The starting design is a 90-residue minibinder with four helices, and it has no well-defined position on its target, an anti-anti-sigma factor from a Magnetococcales bacterium. All structures and effects described here are computed, and none rests on a binding measurement.

Target sequence: MIKLNEQGNGSYEIVLSKSFDFENLNDFKTYLQKVTEDKAKQLSINFGQVEYIDSSALGMLMLAKHETDMSHCELRLCNVKNGHAKDVLHLVKFNQLFTIQES

Starting binder sequence: MDKKEVYEMLAEFYEELWEATDEEEAIEVLKQLVDFLEENKDIVIEDLTEEEQESLEIVIEASDKGEFTDEVAVLVFRLLMKLLAAVEQQ

Structure prediction before any mutation:
């Protein structure tokens, strides 16, 4: 289950689960709406637990990118580790589209 | 269709993607978006780089062959975001 953490000072964090896939779509959209409605200054998407992502995950990240750009919210993907998720993000060239903090 | 109308329709495609409830629904919207981009190619290529124009040809060809992969879906999303951002900067 993915989680939304309010970190204070206009900063939010979405903590992803082991699998980030289509089952997370509704929760992810809900959290993203709250982040933009609260006029957040920063959103971090935490990949620390992630072992698997699918095409829905890629779509969710694209939605996040667009929505945070429109609300002038700084978006970061953090704790991206060597492994499947990092390989997929690089394959689709998301390292050119997102600010990624690797661990 | 004029440029303003094209970009208003692109914004509607984004809203449909936002409202999609599962992967199959999102893929269907993306396929419809590719058809729309093909029909209005002359208008949208003005806001695309050469690399992005090549991506547009790739997604059109893939859609015509019924080969809608994850990579194709991402390319379609990137094209949509680029075009919507271009309007916002004008």
């Amino acid at each position: 289950m993915i989680k939304l953490n309010e970190q204070g000072n206009g900063s939010y964090e979405i903590v992803l689960s082991k699998s980030f896939d289509f089952e997370n779509l509704n929760d992810f959209k809900t959290y993203l709406q709250k982040v933009t409605e609260d006029k957040a200054k920063q959103l971090s998407i935490n990949f620390g637990q992630v072992e698997y992502i699918d095409s829905s995950a890629l779509g969710m990240l694209m939605l996040a990118k667009h929505e945070t750009d429109m609300s002038h919210c700084e978006l970061r993907l953090c704790n991206v580790k060597n492994g499947h998720a990092k390989d997929v993000l690089h394959l689709v060239k998301f390292n050119q589209l997102f600010t990624i903090q690797e661990s | 269709m004029d440029k303003k109308e094209v970009y208003e329709m692109l914004a509607e495609f984004y809203e449909e993607l936002w409202e999609a409830t599962d992967e199959e629904e999102a893929i269907e919207v993306l396929k419809q978006l590719v058809d729309f981009l093909e029909e209005n190619k002359d208008i949208v290529i003005e806001d695309l780089t050469e690399e992005e124009q090549e991506s547009l040809e790739i997604v059109i060809e893939a859609s015509d062959k019924g080969e809608f992969t994850d990579e194709v879906a991402v390319l379609v999303f990137r094209l949509l975001m680029k075009l919507l951002a271009a309007v916002e900067q004008q």

Each mutant is built on the running best, initially the starting design, and compared with it. Changes always refer to binder residues.

With W18A+R78D+E88Y, the binder is predicted to bind the target less readily. The mutant removes a large aromatic side chain from helix 1, and in helix 4 it reverses one charge and replaces another with a ring. Like its parent, it has no reliable placement, so contacts cannot explain the decline.

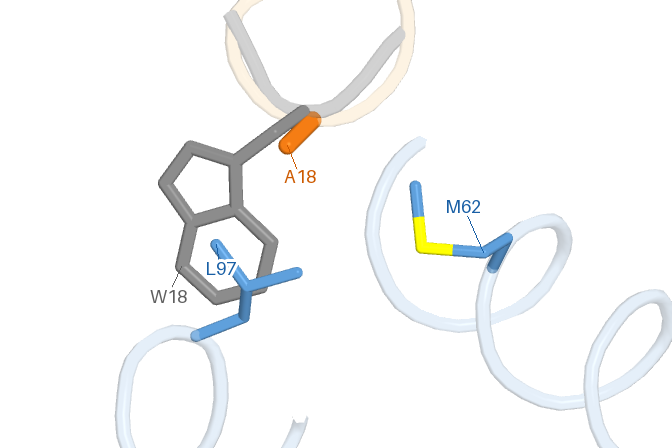
W18A near target M62 and L97, with the old binder laid onto the new pose; the old side chain is gray, the new one orange and target residues blue. Only one of the repeated predictions is pictured each time, with dashes for its possible hydrogen bonds; some don't hold up in repeat predictions, and the text doesn't count them.

Should Y14T+R78K be made, recognition of the target is expected to deteriorate. Lysine keeps the positive charge in helix 4, whereas threonine gives up most of the tyrosine's surface in helix 1. No definite interface emerges to separate their effects.

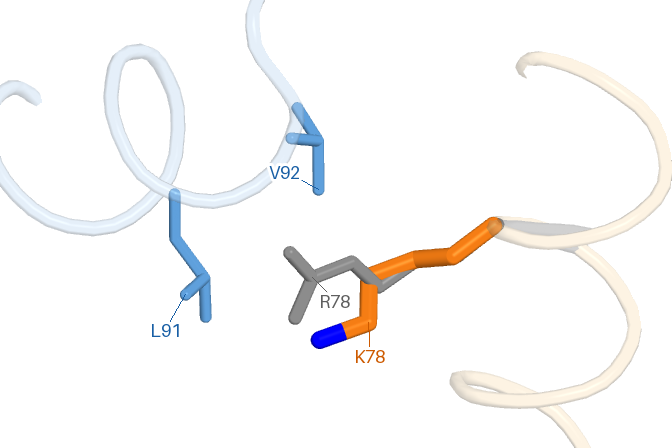
R78K near target L91 and V92, with the old binder laid onto the new pose.

A20K+F77E+E88M leaves the modelled hold on the target looser. It puts a positive charge in the loop between helices 1 and 2, while helix 4 exchanges an aromatic ring for an acid and an acid for methionine. The binder's position remains uncertain.

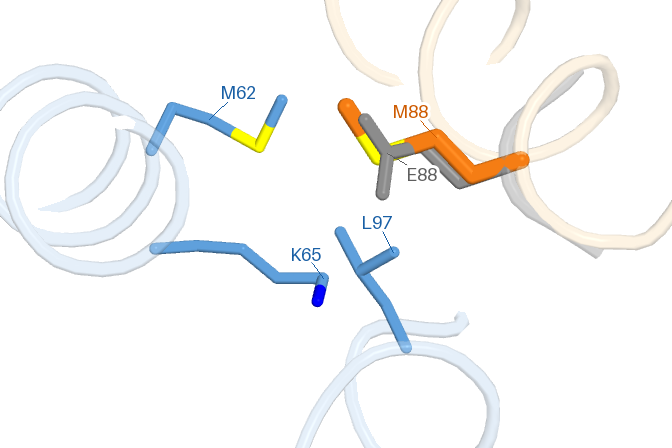
E88M near target M62, K65 and L97, with the old binder laid onto the new pose.

If E51V+E71Q+V74L is made, binding is likely to be poorer. Acids disappear from helices 3 and 4, and a hydrophobic side chain in helix 4 grows. This less charged surface still finds no settled site.

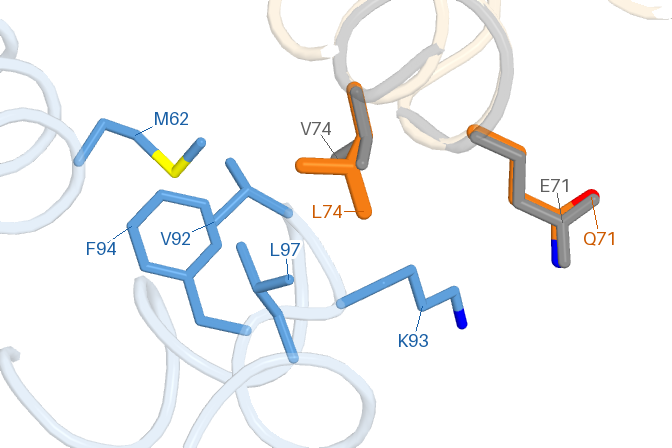
V74L and E71Q near target M62, V92, K93, F94 and L97, with the old binder laid onto the new pose.

If E19K+E23I+E88D is engineered into the binder, the target is predicted to find it a looser partner. The changes reverse a loop charge, make position 23 in helix 2 hydrophobic and shorten an acid in helix 4. No dependable contacts are available to account for the result.

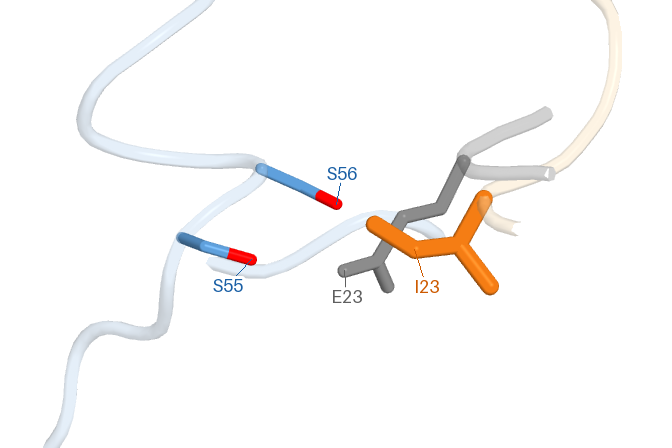
E23I with target S55 and S56.

Judged against the running best, the E23M+E51R+R78E mutant has a looser computed hold. Methionine replaces an acid in helix 2, and charges flip in opposite directions in helices 3 and 4, without fixing the binder in place.

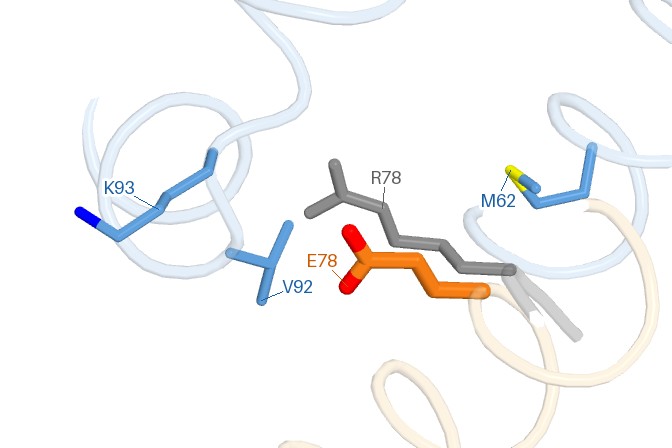
R78E with target M62, V92 and K93.

Carrying A20K+R78E+E88V, the binder is expected to engage the target less readily. The loop lysine and the reversed charge at 78 now accompany a valine near the end of helix 4. Every mutant altering R78 has lost ground, but each carries other changes and lacks a clear interface, so the arginine's role is unresolved.

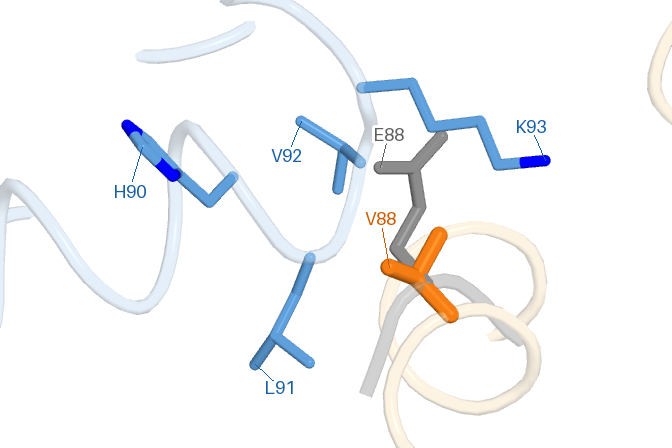
E88V near target H90, L91, V92 and K93, with the old binder laid onto the new pose.

Should E23R+F77Y be made, predicted recognition continues essentially unaltered. Contacts can, however, now be assigned. In helix 2, R23 lies against target S55 and hydrogen-bonds to it, while in helix 4, Y77 rests on target G59 and M62. Glycine has no side chain and so leaves room for a ring to approach the target helix. These contacts bring no overall advantage, and the starting design remains the running best.

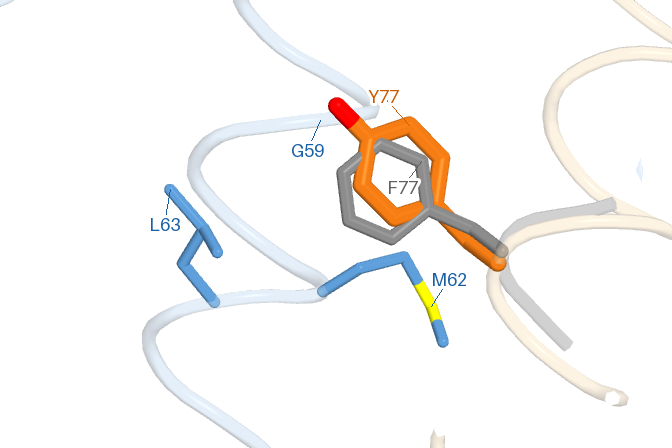
F77Y with target G59, M62 and L63.

E19D+V74M loosens the predicted hold. The loop acid becomes shorter, and a compact, branched side chain in helix 4 becomes long and flexible. The docking is too uncertain to show which matters.

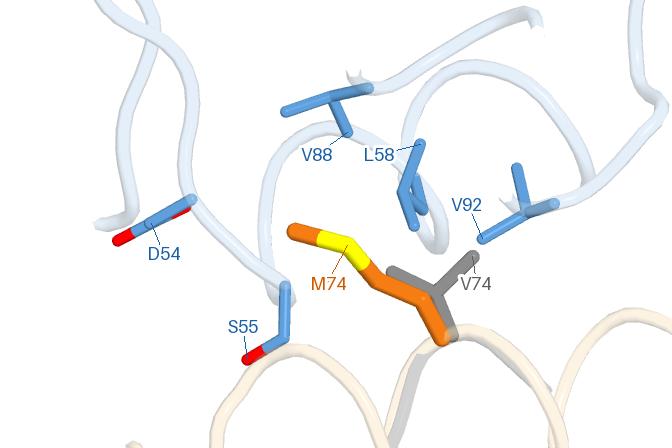
V74M near target D54, S55, L58, V88 and V92, with the old binder laid onto the new pose.

With E19G+D22R+E88D, binding is likely to be poorer. The loop loses two acids and gains flexibility and a positive charge, and the acid at 88 is shortened. Again no consistent binding mode appears.

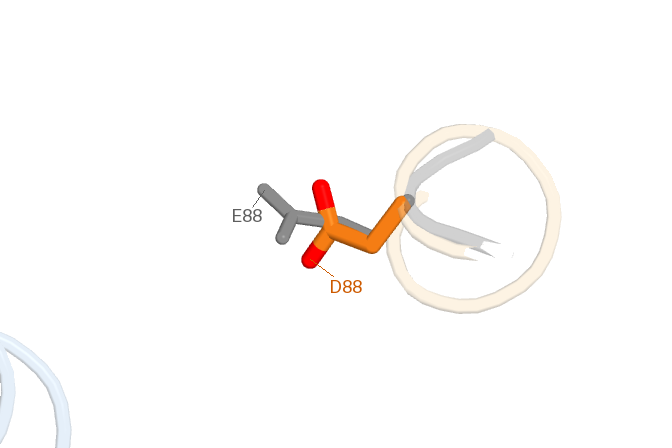
E88D, with the old binder laid onto the new pose and no target residue close enough to be drawn.

E19V+D22N is expected to give the target a looser partner. Both changes neutralize loop acids, yet the binder stays without a defined site. Removing negative charge from this loop does not appear sufficient on its own.

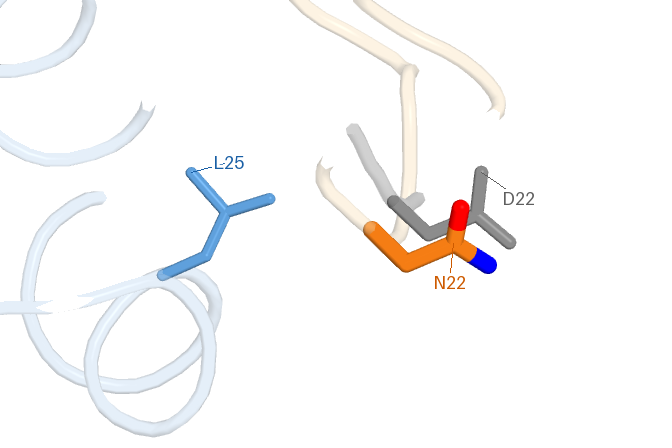
D22N with target L25.

Against the running best, A20M+D70S+F77Q has a looser modelled hold. The loop gains a longer hydrophobic side chain, while helix 4 trades an acid and an aromatic ring for neutral polar groups. The placement remains unresolved, and so does the cause.

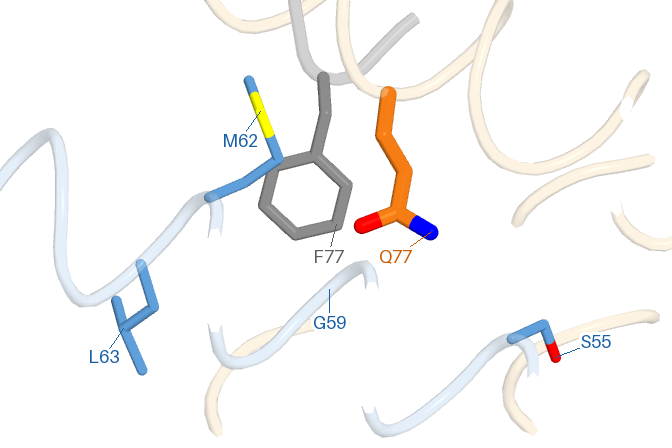
F77Q with target S55, G59, M62 and L63.

With A26M+D70A, the binder is predicted to bind more readily, and it now takes up a defined position. M26 in helix 2 grazes target G59, and A70 in helix 4 lightly touches target L58. Methionine may extend the nonpolar face, and alanine may spare the cost of placing a charge beside leucine, though neither change is tested alone. Since both contacts are light, they may chiefly allow the rest of the face to settle. This mutant becomes the running best.

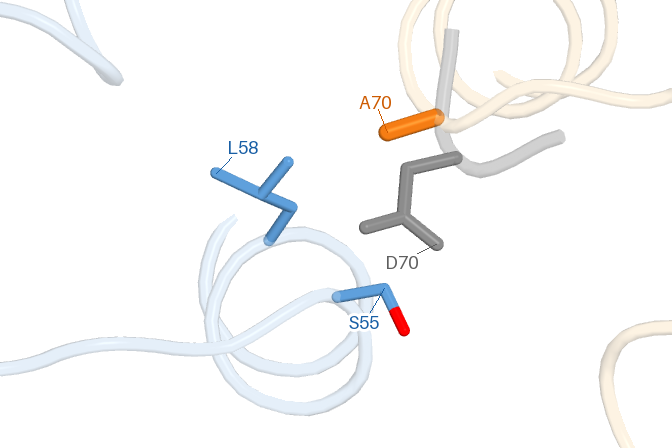
D70A with target S55 and L58.

Should Y14L+D22L+M81Y be made, recognition is expected to deteriorate sharply. In the running best, Y14 lies against target L63, H66 and E67 and hydrogen-bonds to E67. M81 in helix 4 covers target M62 and H66, and D22 only brushes target L25. The mutant loses this defined placement. Leucine at 14 cannot supply the hydrogen bond, and a rigid ring at 81 may not fit where methionine does; either could contribute.

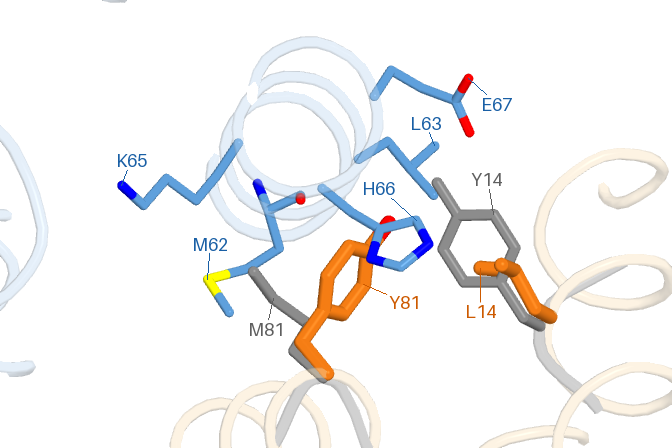
M81Y and Y14L near target M62, L63, K65, H66 and E67, with the mutant laid onto the earlier design's pose.

A20Y+M26D+F77M leaves the computed hold far looser. Beforehand, the backbone of A20 hydrogen-bonds to target K29, M26 skims target G59, and F77 sits on target G59 and M62. Afterwards, no reliable interface remains. An acid at 26 and the loss of the flat ring at 77 plausibly both spoil the fit around G59, although the bulkier loop may share the cost.

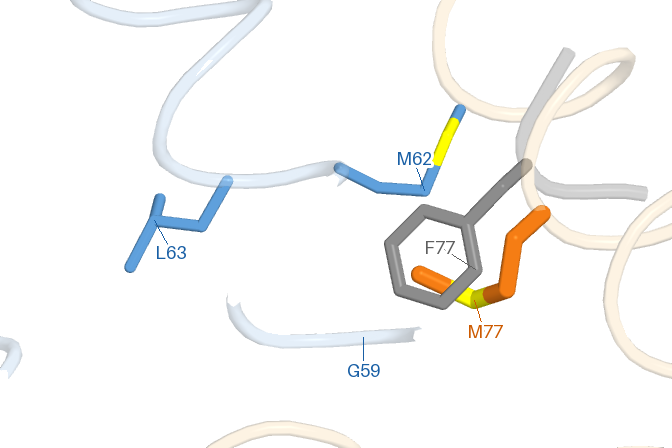
F77M with target G59, M62 and L63.

If D22N+E23A+E88I is made, binding is likely to be much poorer. The parent's D22 makes only glancing contact with target L25, but E23 hydrogen-bonds to target S55 and E88 lies against target M70. The mutant has no settled position. Alanine removes both the hydrogen bond and a potentially repulsive approach to target D54, so any relief of that repulsion seems to be outweighed by losses among the three changes.

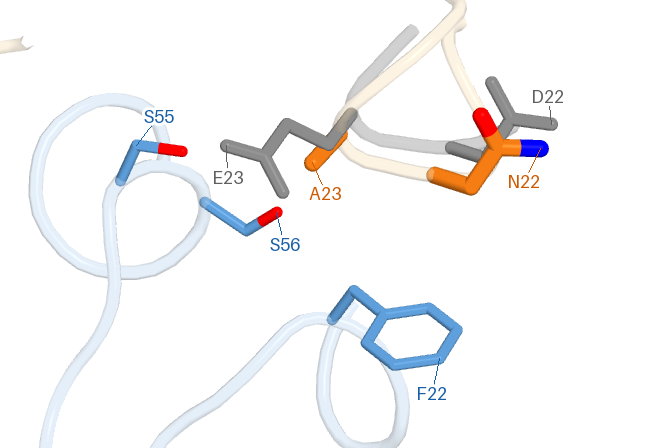
E23A and D22N with target F22, S55 and S56.

With E19N+A73I+F77Y, the target is predicted to find the binder a far tighter partner. N19 brushes target K29 as the glutamate did, and Y77 keeps the ring's contacts with target G59 and M62. In helix 4, I73 just reaches target S55, where alanine had no steady contact. The backbone hydrogen bond from A20 to target K29 disappears.

These modest differences do not explain so large a gain. Isoleucine may fill space at the edge of the interface, but tyrosine cannot be credited alone, particularly as it brought no net benefit alongside E23R. All three changes are carried forward.

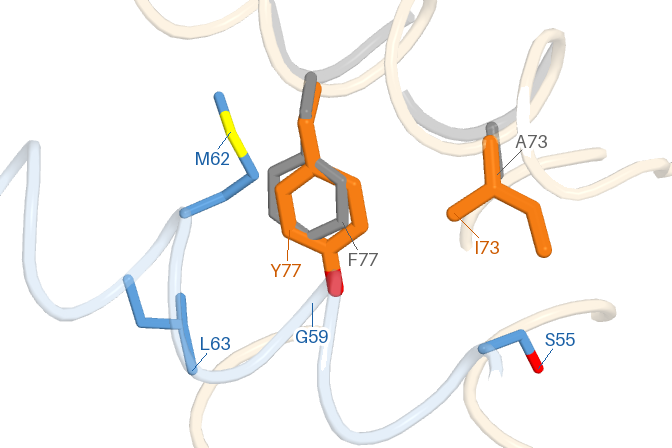
F77Y and A73I with target S55, G59, M62 and L63.

Judged against this running best, A11V+A20P+D22S has a firmer predicted hold. A20 only grazes target F22, L25 and K29, whereas P20 packs against F22 and L25. S22 lightly touches target F22, as the aspartate did, and position 11 in helix 1 has no steady target contact with either side chain.

Nearby, W18 gives up target Q33 and E67 and gains L25 and F28. N19 forms a hydrogen bond to target K29, while E23 loses its bond to target S55. Proline may stiffen the loop and help seat the tryptophan among hydrophobic residues, though its effect is not isolated. This mutant becomes the running best.

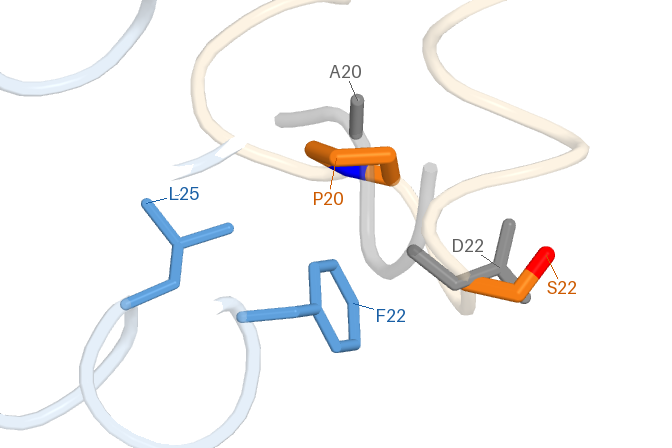
A20P and D22S with target F22 and L25.

With W18D+A70Y, the binder is expected to bind far less readily. W18 spans target L25, F28, K29, L32 and L63, whereas D18 offers only a backbone hydrogen bond to K29. Y70 packs against target D54, S55, L58 and V88, where alanine merely brushed L58 and V92. E23 regains its hydrogen bond to target S55, but Y77 loses target L63 and R78 loses target M62. Replacing a large ring with a charge at a hydrophobic patch is the likeliest cause, although the bulk at 70 may also displace helix 4. The changes are not kept.

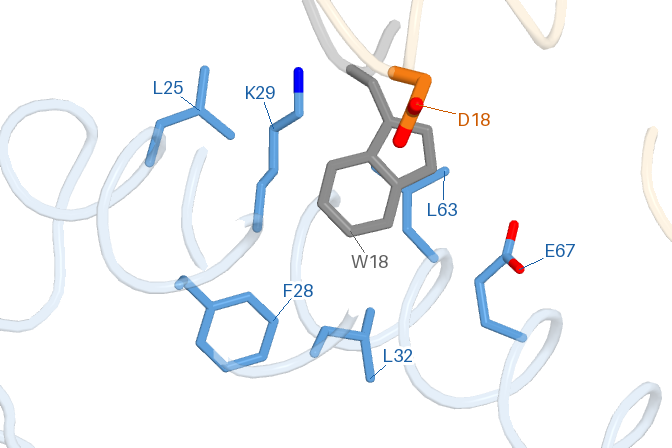
W18D with target L25, F28, K29, L32, L63 and E67.

The best design overall combines A11V+E19N+A20P+D22S+A26M+D70A+A73I+F77Y. It has a confidently modelled interface and is predicted to bind far better than the starting design.

Final binder sequence: MDKKEVYEMLVEFYEELWNPTSEEEMIEVLKQLVDFLEENKDIVIEDLTEEEQESLEIVIEASDKGEFTAEVIVLVYRLLMKLLAAVEQQ

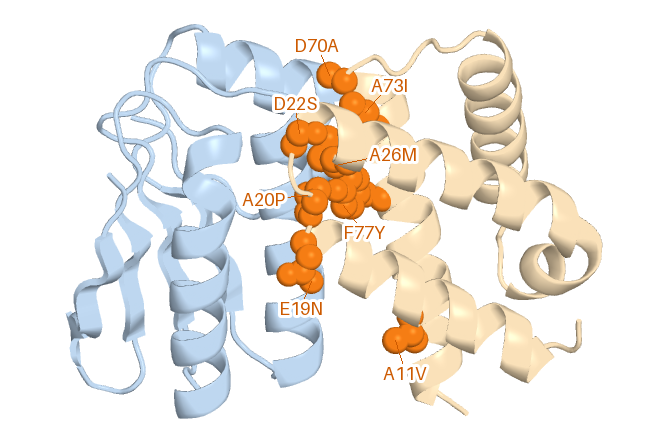
The whole final complex, with the target pale blue, the binder pale orange and side chains that differ from the start as orange spheres.

The predictions favor a binder that covers this target's largely helical, hydrophobic face with aromatic and aliphatic side chains. A large ring at binder position 18 fills the patch around target L25, F28, L32 and L63, with P20 extending coverage to F22. An aromatic at 77 lies over target G59, M62 and L63, supported by a flexible methionine at 81 against M62, L63 and H66. M26 meets target S55 and S56, and the compact V74 meets L58, V92 and F94. Alanine at 70 and isoleucine at 73 accompany the gains.

Around this core, the models favor hydrogen bonds from binder Y14 to target E67 and from N19 to target K29. Binder E71, R78, L84 and E88 complete the rim against target L91, M62, H66 and M70, respectively. The predictions argue against acids at 18, 26 and 70, against losing the rings at 14, 18 and 77, and possibly against large rings at 20, 70 and 81. E23 still sits near the like charge of target D54, but no mutant replacing it improves predicted binding. Because every mutant combines changes, these preferences describe the surface as a whole more securely than any single position.